Mutating a nanobody against an Arthrobacter Amphi-Trp protein

The target was an Amphi-Trp domain-containing protein from Arthrobacter, or possibly one domain of it. The site spanned its N-terminal strand, neighbouring strands and an adjacent helix. All structures and outcomes described here were predicted by a model and have not been verified by measurement.

Target sequence: MVRYSALEKASSKHPHDWGRAMASAMTKLAEAARIDGRDLEHDFFFGEELQLRIDEDNDGVMVNLTWAAPETGGAPEDSAA

Starting nanobody: QVQLVESGGGLVQAGGSLRLACIASGRTSNILIMAWFRQAPGKEREFVAAINWYDGDTYYGESVKGRFTISRDNAKNTVYLQMNRLKPEDTAVYFCAAATFTRDGTFDARRFQFWGQGTQVTVSS

Computed backbone of the complex, before any changes:
Amino acid sequence: MVRYSALEKASSKHPHDWGRAMASAMTKLAEAARIDGRDLEHDFFFGEELQLRIDEDNDGVMVNLTWAAPETGGAPEDSAA
Amino acid sequence: QVQLVESGGGLVQAGGSLRLACIASGRTSNILIMAWFRQAPGKEREFVAAINWYDGDTYYGESVKGRFTISRDNAKNTVYLQMNRLKPEDTAVYFCAAATFTRDGTFDARRFQFWGQGTQVTVSS
């Protein structure tokens, strides 16, 4: 398992106001994974389970999104000898 | 949107100590991890130490383990690097870095979005 995490602040404690922070955190998770050579272009996180943690932070919340991704065999996205 | 300013660099004799500080300002609430890197002339930037901003877990490069200590003061948005038993090979420009995402077990420079301008540490024999 390879674990990626991303953090975003939302300036409101009302859940309907967290959408932008959630989207930004997911984009950061994708960037973290792309550095490892994972291809998320078409599938993004479709069918993946992400762990969401919400903590209070002043007048808003901290959105911490974590993805426990499967190992890719120690090579770039397409196993190479 | 995040500014990092290092301080505490200087000239010190081998065996001496220095304490570096890095003050973060701007949109700092999104910082998940802060780190120190160093770069000697003609060499690539080398990971020195990192601290997770949330849980306080610390990580060290093999060459500094046991001699350097990273710590934080969240109230001041400041990270410190205490460098003890300094050696001439510790001579480098030390950079503070911050990231809003992480990958377990990896502290390469590509994963850090925000960087300070660096502070020179020179260890004379």

Numbering ran sequentially along each chain, not by an antibody scheme. Initially, the binder's CDR3 paired backbone to backbone with target Arg3, Ser5 and Leu7 and reached the helix with its side chains. CDR1 and CDR2 also met that strand.

Candidate 1 changed binder leucine 32 to isoleucine and arginine 103 to asparagine. Leu32 had touched target Ser5 and Leu7, while Arg103 lay against target Val2 and Tyr4 and formed a salt bridge with Asp36. The pair was flagged for a large predicted affinity loss. No reliable binding geometry emerged. Asparagine lacks arginine's reach and charge, a plausible cause, though neither mutation was isolated.

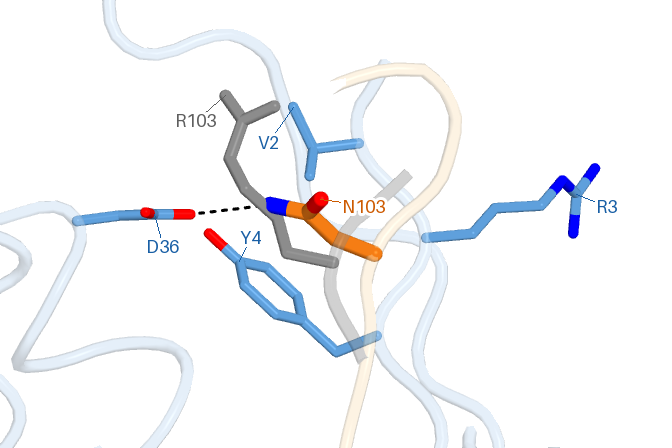
Arginine 103 to asparagine near target Val2, Tyr4 and Asp36, with the old side chain gray, the new one orange and target residues blue. Throughout, dashed lines are the polar contacts of just the one model drawn; the text counts only contacts that most of the models share.

Candidate 2 changed binder aspartate 104 to glutamate and arginine 110 to lysine. Asp104 had packed and paired backbones with target Arg3, and Arg110 had touched target Ile35. In the modelled complex, the change enhanced affinity, and this became the best design so far. Those contacts persisted, and Glu104 added a salt bridge to Arg3, probably through its longer reach. Lys110 may also have contributed.

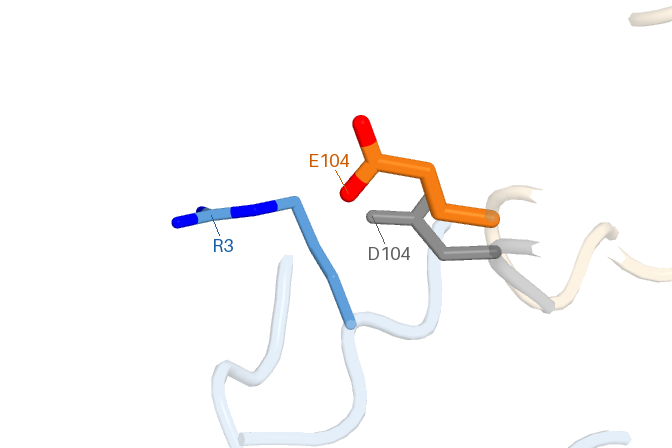
Aspartate 104 to glutamate beside target Arg3.

Candidate 3 changed binder isoleucine 31 to serine, tyrosine 54 to leucine, phenylalanine 101 to leucine and glutamate 104 to glutamine. On the target, Ile31 had grazed Leu7, Tyr54 by now hydrogen-bonded to Arg53 and Asp55, Phe101 sat between Ala6 and the helix, and Glu104 bridged to Arg3. The variant behaved as a severely compromised binder in the prediction. Its placement was uncertain, perhaps because aromatic packing and a charge pair were removed together.

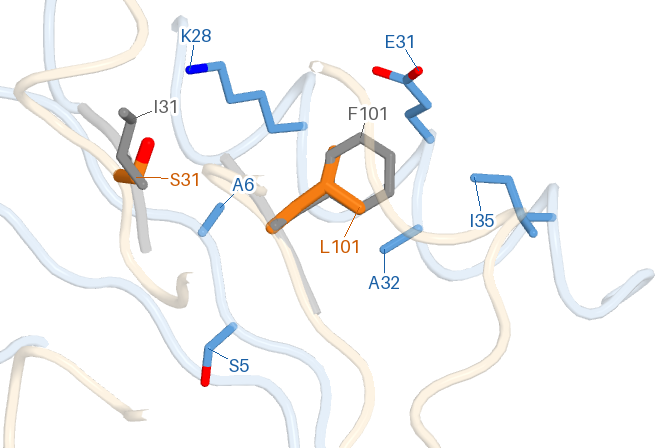
Phenylalanine 101 to leucine and isoleucine 31 to serine, with target Ala6, Lys28 and Ile35.

Candidate 4 changed binder leucine 32 to glycine and arginine 103 to threonine. Leu32 had covered target Ser5 through Leu7, and Arg103 had bridged to target Asp36. The prediction flagged a large loss of affinity. The model found no convincing complex, and the shorter residues presumably gave up both packing and charge pairing.

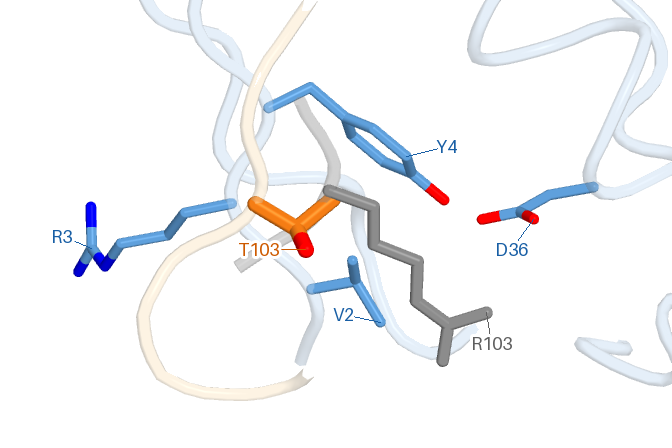
Arginine 103 to threonine near target Val2, Tyr4 and Asp36.

Candidate 5 changed binder asparagine 30 to serine and alanine 109 to proline. Asn30 had hydrogen-bonded to target Glu8 and the Lys9 backbone, whereas Ala109 had no lasting contact. The change was computed to be about affinity-neutral and was not kept. Ser30 retained the Glu8 bond, suggesting that a small polar residue sufficed, and Pro109 stayed off the interface.

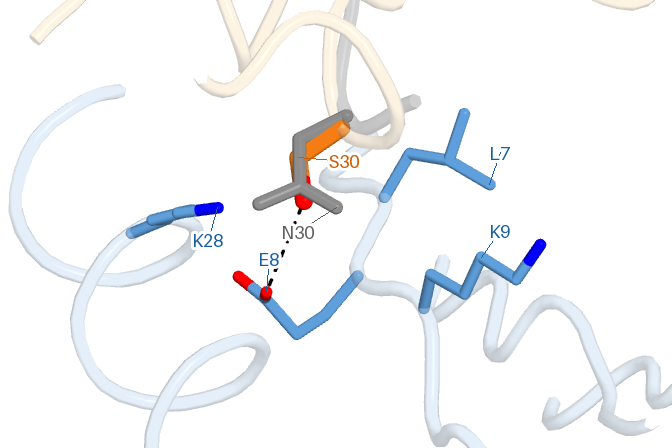
Asparagine 30 to serine near target Glu8 and Lys9.

Candidate 6 changed binder serine 29 to glycine, asparagine 30 to leucine, tyrosine 54 to glutamate and phenylalanine 101 to aspartate. Their target partners had included Lys9, Glu8, Asp55 and the helix, respectively. The variant was modelled as a far poorer binder, with no settled position. Placing acids near target Asp55 and Glu31 may have caused repulsion.

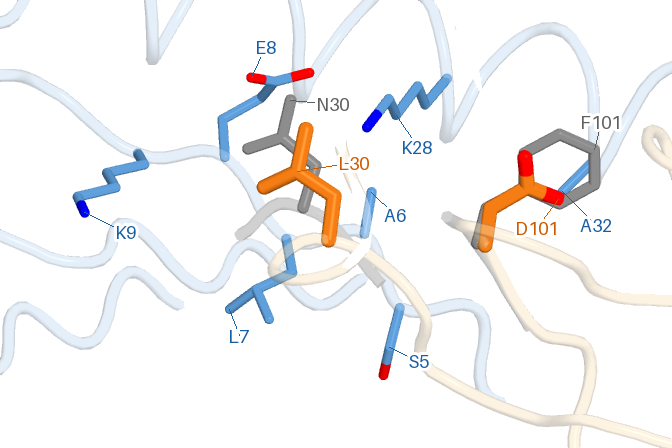
Phenylalanine 101 to aspartate and asparagine 30 to leucine, with target Ala6, Glu8 and Lys28.

Candidate 7 changed binder threonine 100 to valine, phenylalanine 101 to tryptophan, lysine 110 to valine and arginine 111 to isoleucine. All had touched the target helix, Thr100 at Lys28 and the others at Ile35, with Arg111 also bonding to Asp36 and the Ala32 backbone. A steep fall in predicted affinity was flagged. No dependable contacts could be read, but crowding by tryptophan or loss of the salt bridge seemed plausible.

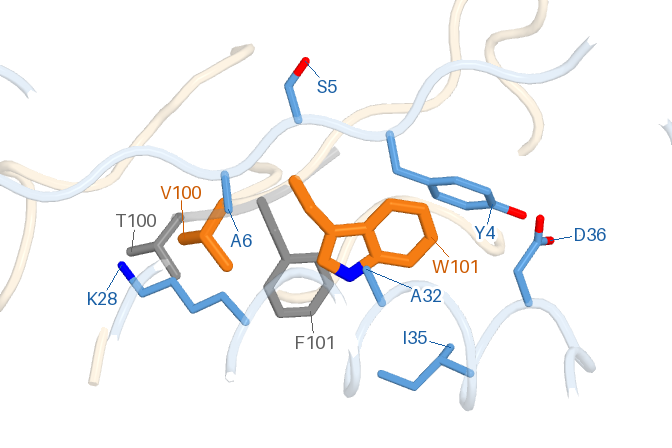
Phenylalanine 101 to tryptophan and threonine 100 to valine, with target Ala6, Lys28 and Ile35.

Candidate 8 changed binder serine 29 to tryptophan and leucine 32 to lysine. Ser29 had rested on target Lys9, and Leu32 on target Ser5 through Leu7. For the modelled complex, the change was affinity-reducing. Both positions kept their packing, Trp29 reached target Met62 and Lys32 hydrogen-bonded to target Asn64, but binder Tyr54 lost its bond to target Asp55. That loss, or partly burying a charge, may have outweighed the added contacts.

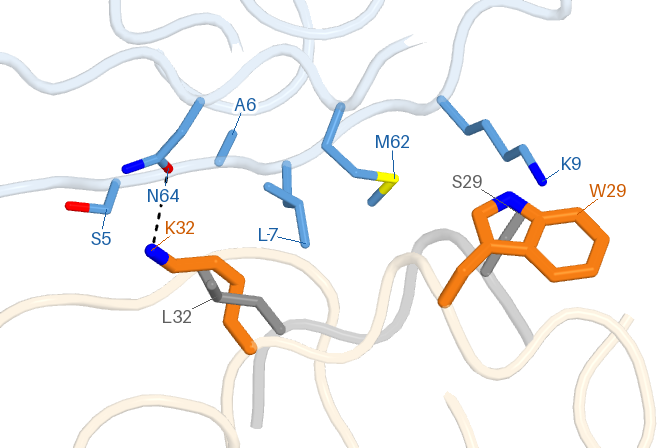
Leucine 32 to lysine and serine 29 to tryptophan, with target Leu7, Lys9, Met62 and Asn64.

Candidate 9 changed binder asparagine 30 to arginine, threonine 100 to aspartate, threonine 102 to serine and glutamate 104 to glutamine. These had hydrogen-bonded along the target strand at Glu8, Leu7, Ser5 and Arg3, respectively. The variant behaved as a much weaker binder in the model. Ser102 held its backbone bond, but Arg30 disengaged, Asp100 lost the Leu7 pairing and Gln104 lost the salt bridge. The grip on the strand probably loosened at both ends.

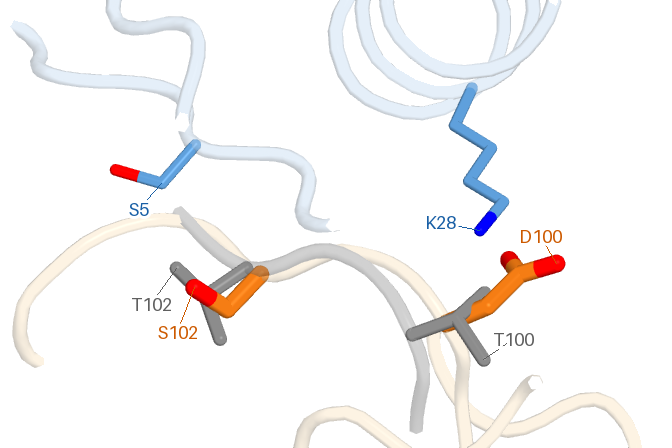
Threonine 100 to aspartate and threonine 102 to serine, with target Ser5 and Lys28.

Candidate 10 changed binder asparagine 30 to lysine, leucine 32 to proline, glutamate 104 to tyrosine and arginine 111 to lysine. The originals had contacted target Glu8, Leu7, Arg3 and Asp36, respectively. The set was flagged for a large computed affinity loss and could not be placed reliably. Proline may have distorted CDR1, and lysine cannot reproduce arginine's hydrogen-bond geometry.

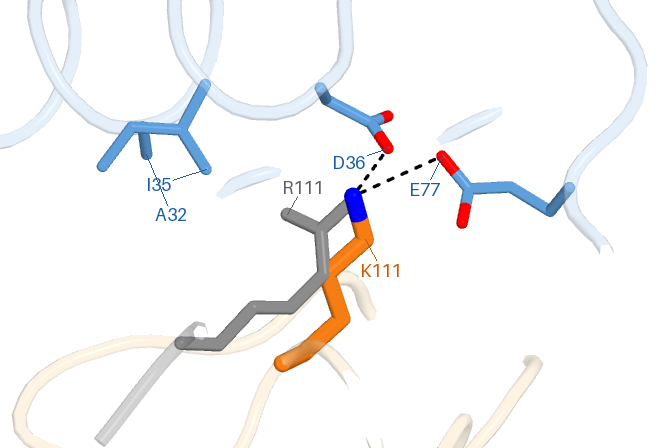
Arginine 111 to lysine near target Ala32, Ile35 and Asp36.

Candidate 11 changed binder leucine 32 to threonine, threonine 102 to lysine, arginine 103 to serine and arginine 111 to proline. Leu32 and Thr102 had met target Ser5, and both arginines had bridged to target Asp36. The change was predicted to reduce affinity sharply. No clear binding mode remained, possibly because Asp36 lost its positive partners.

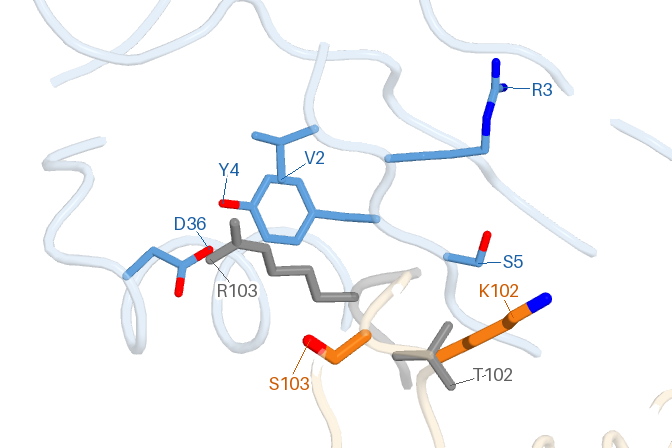
Arginine 103 to serine and threonine 102 to lysine, overlaid on the earlier design's pose, with target Tyr4, Ser5 and Asp36.

Candidate 12 changed binder serine 29 to alanine and tryptophan 53 to leucine. Ser29 had touched target Lys9, while Trp53 had no persistent target partner. The variant behaved as an improved binder in the prediction and became the best design so far. Ala29 still touched Lys9 and Leu53 gained no contact, so the interface did not explain the gain.

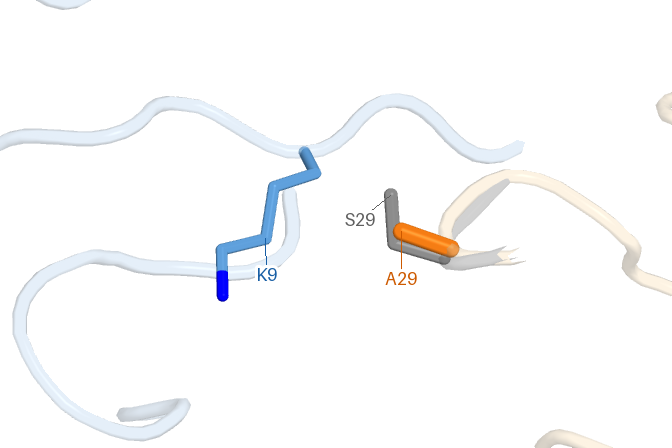
Serine 29 to alanine beside target Lys9.

Candidate 13 changed binder arginine 103 to isoleucine and arginine 111 to leucine. Each had formed a salt bridge with target Asp36. The model flagged a large affinity loss. Ile103 packed against target Tyr4, Ala32 and Asp36, and Leu111 against Ile35. Binder Thr100 gained a hydrogen bond to target Lys28, while binder Phe101 lost touch with target Glu31. Nonpolar packing apparently could not replace charge pairing at Asp36.

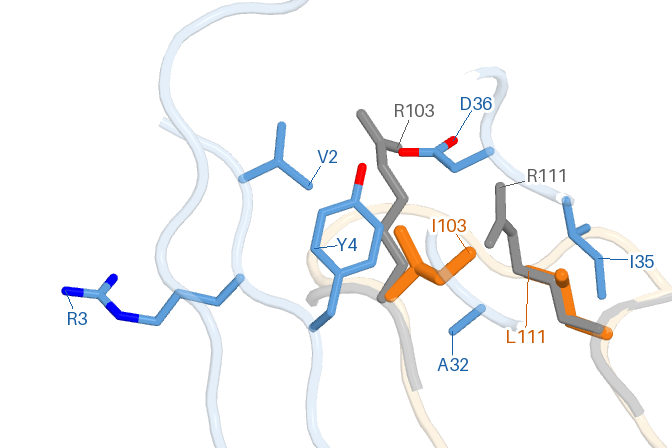
Arginine 103 to isoleucine and arginine 111 to leucine, with target Tyr4, Ile35 and Asp36.

Candidate 14 changed binder asparagine 30 to lysine, phenylalanine 101 to asparagine, threonine 102 to tyrosine and lysine 110 to tryptophan. Asn30 and Thr102 had bonded to the target strand, and the others had touched target Ile35. The change was computed to be strongly affinity-reducing. The complex was poorly defined, with loss of the ring at 101 among the possible causes.

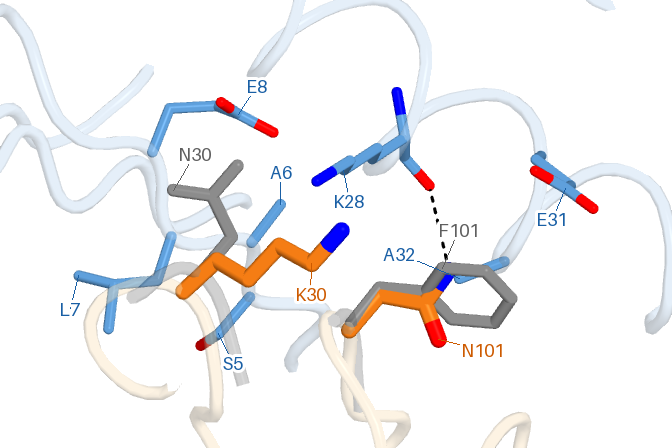
Phenylalanine 101 to asparagine and asparagine 30 to lysine, with target Ala6, Glu8 and Lys28.

Candidate 15 changed binder isoleucine 31 to methionine, tyrosine 54 to tryptophan, phenylalanine 101 to valine and glutamate 104 to leucine. Ile31 had brushed target Leu7, and the others had engaged target Asp55, the helix and Arg3, respectively. The variant was modelled as a badly compromised binder without a trustworthy orientation. Valine probably underfilled the space beside the helix, and leucine could not pair with Arg3's charge.

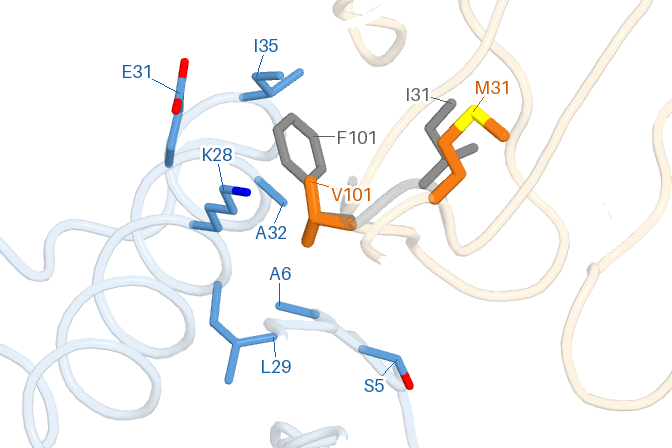
Phenylalanine 101 to valine and isoleucine 31 to methionine, with target Ala6, Ala32 and Ile35.

Candidate 16 changed binder tyrosine 54 to glutamate and threonine 100 to glutamine. Tyr54 had lain against target Leu7, Arg53 and Asn64 and bonded to Asp55, while Thr100 had contacted target Leu7 and Lys28. The pair was flagged for a predicted affinity loss. Gln100 preserved its contacts, but Glu54 kept only Leu7 and sat near the negative Asp55. Lost packing and repulsion at 54 were the likelier explanation.

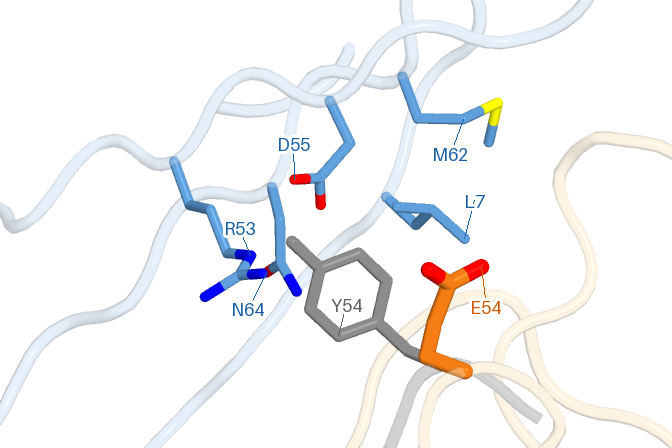
Tyrosine 54 to glutamate near target Leu7, Arg53, Asp55 and Asn64.

Candidate 17 changed binder asparagine 30 to serine, phenylalanine 101 to tyrosine, threonine 106 to valine and alanine 109 to proline. Asn30 had bonded to target Glu8 and Lys9, Phe101 had nestled between target strand and helix, and the others had no regular contact. In the modelled complex, the change enhanced affinity, and all four mutations were carried forward. The contacts were unchanged and offered no explanation. Since Ser30 and Pro109 had been about neutral together earlier, Tyr101 or Val106 may have been responsible.

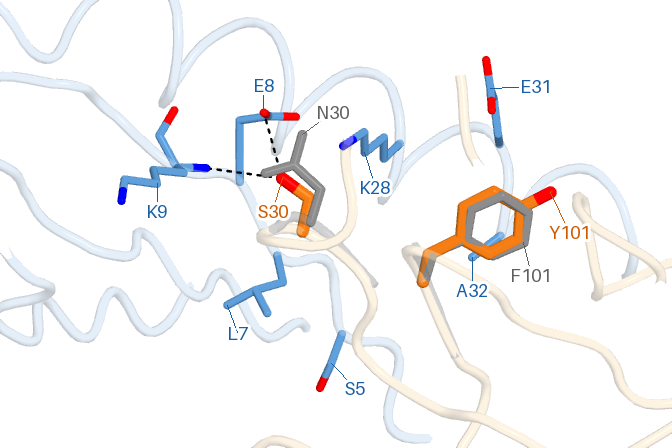
Phenylalanine 101 to tyrosine and asparagine 30 to serine, with target Glu8, Lys9, Lys28 and Glu31.

Candidate 18 changed binder arginine 103 to leucine and glutamate 104 to tyrosine. They had formed salt bridges with target Asp36 and Arg3, respectively. The variant was predicted to be a far weaker binder. Both replacements packed along the target strand, but the bridges vanished, as did binder Arg111's bond to the target Ala32 backbone. Charge pairing again seemed to matter more than packing.

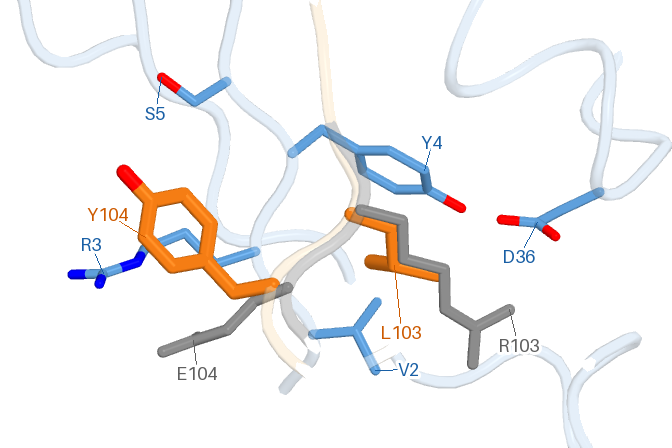
Arginine 103 to leucine and glutamate 104 to tyrosine, with target Arg3, Tyr4 and Asp36.

Candidate 19 changed binder tyrosine 101 to phenylalanine and arginine 111 to tyrosine. Tyr101 had touched target Ala6 and the helix, and Arg111 had engaged target Ala32, Ile35 and Asp36. A loss of computed affinity was flagged. Phe101 kept the same contacts. Tyr111 touched Ile35 and hydrogen-bonded to Asp36 but lacked the salt bridge and the Ala32 bond, a likely cost, although the reversion at 101 may have contributed.

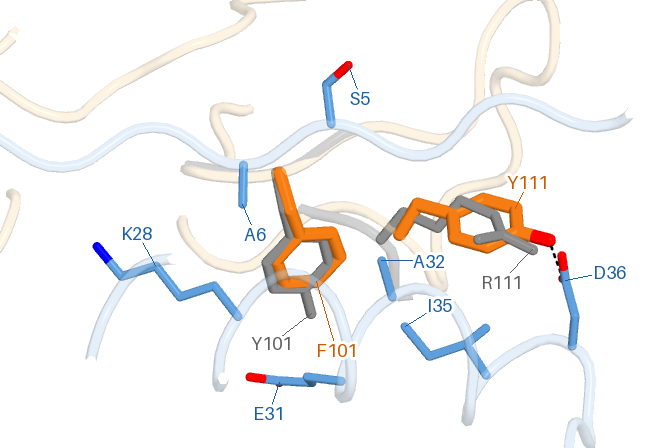
Tyrosine 101 to phenylalanine and arginine 111 to tyrosine, with target Ala32, Ile35 and Asp36.

The best design overall was candidate 17, which differed from the start by Ala29, Ser30, Leu53, Tyr101, Glu104, Val106, Pro109 and Lys110. It was predicted to bind far better than the starting nanobody, with moderate confidence in its interface.

Final nanobody: QVQLVESGGGLVQAGGSLRLACIASGRTASILIMAWFRQAPGKEREFVAAINLYDGDTYYGESVKGRFTISRDNAKNTVYLQMNRLKPEDTAVYFCAAATYTREGVFDPKRFQFWGQGTQVTVSS

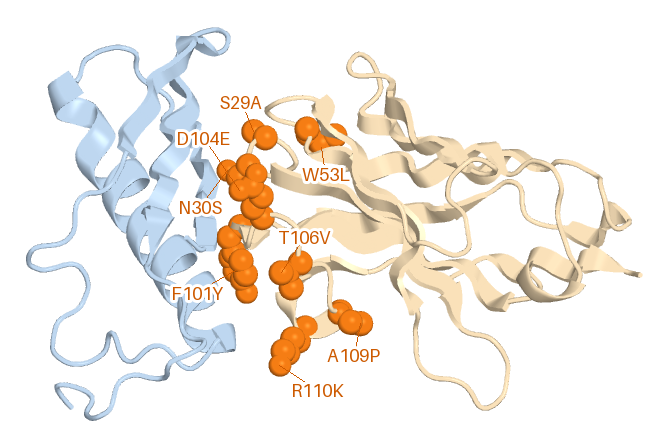
The final complex, with the target pale blue, the binder pale orange and side chains that differ from the start as orange spheres.

The predictions favored a binder whose CDR3 backbone paired with the target's N-terminal strand at binder positions 100, 102 and 104, with tyrosine or phenylalanine at 101 between strand and helix. They favored long, complementary charges around that ring: Arg103 and Arg111 facing target Asp36, and Glu104 facing target Arg3. Lysine or arginine at 110 covered target Ile35. In the other loops, the preferred designs had a small residue at 29, serine or asparagine at 30 for target Glu8, leucine at 32 over the strand, and tyrosine at 54 by target Arg53 and Asp55.

Because mutations always came in groups, these preferences remained inferences. The predictions argued against trading the salt bridges for nonpolar packing, removing the ring at 101, putting an acid beside target Asp55, and placing long positive side chains at binder positions 30 or 32.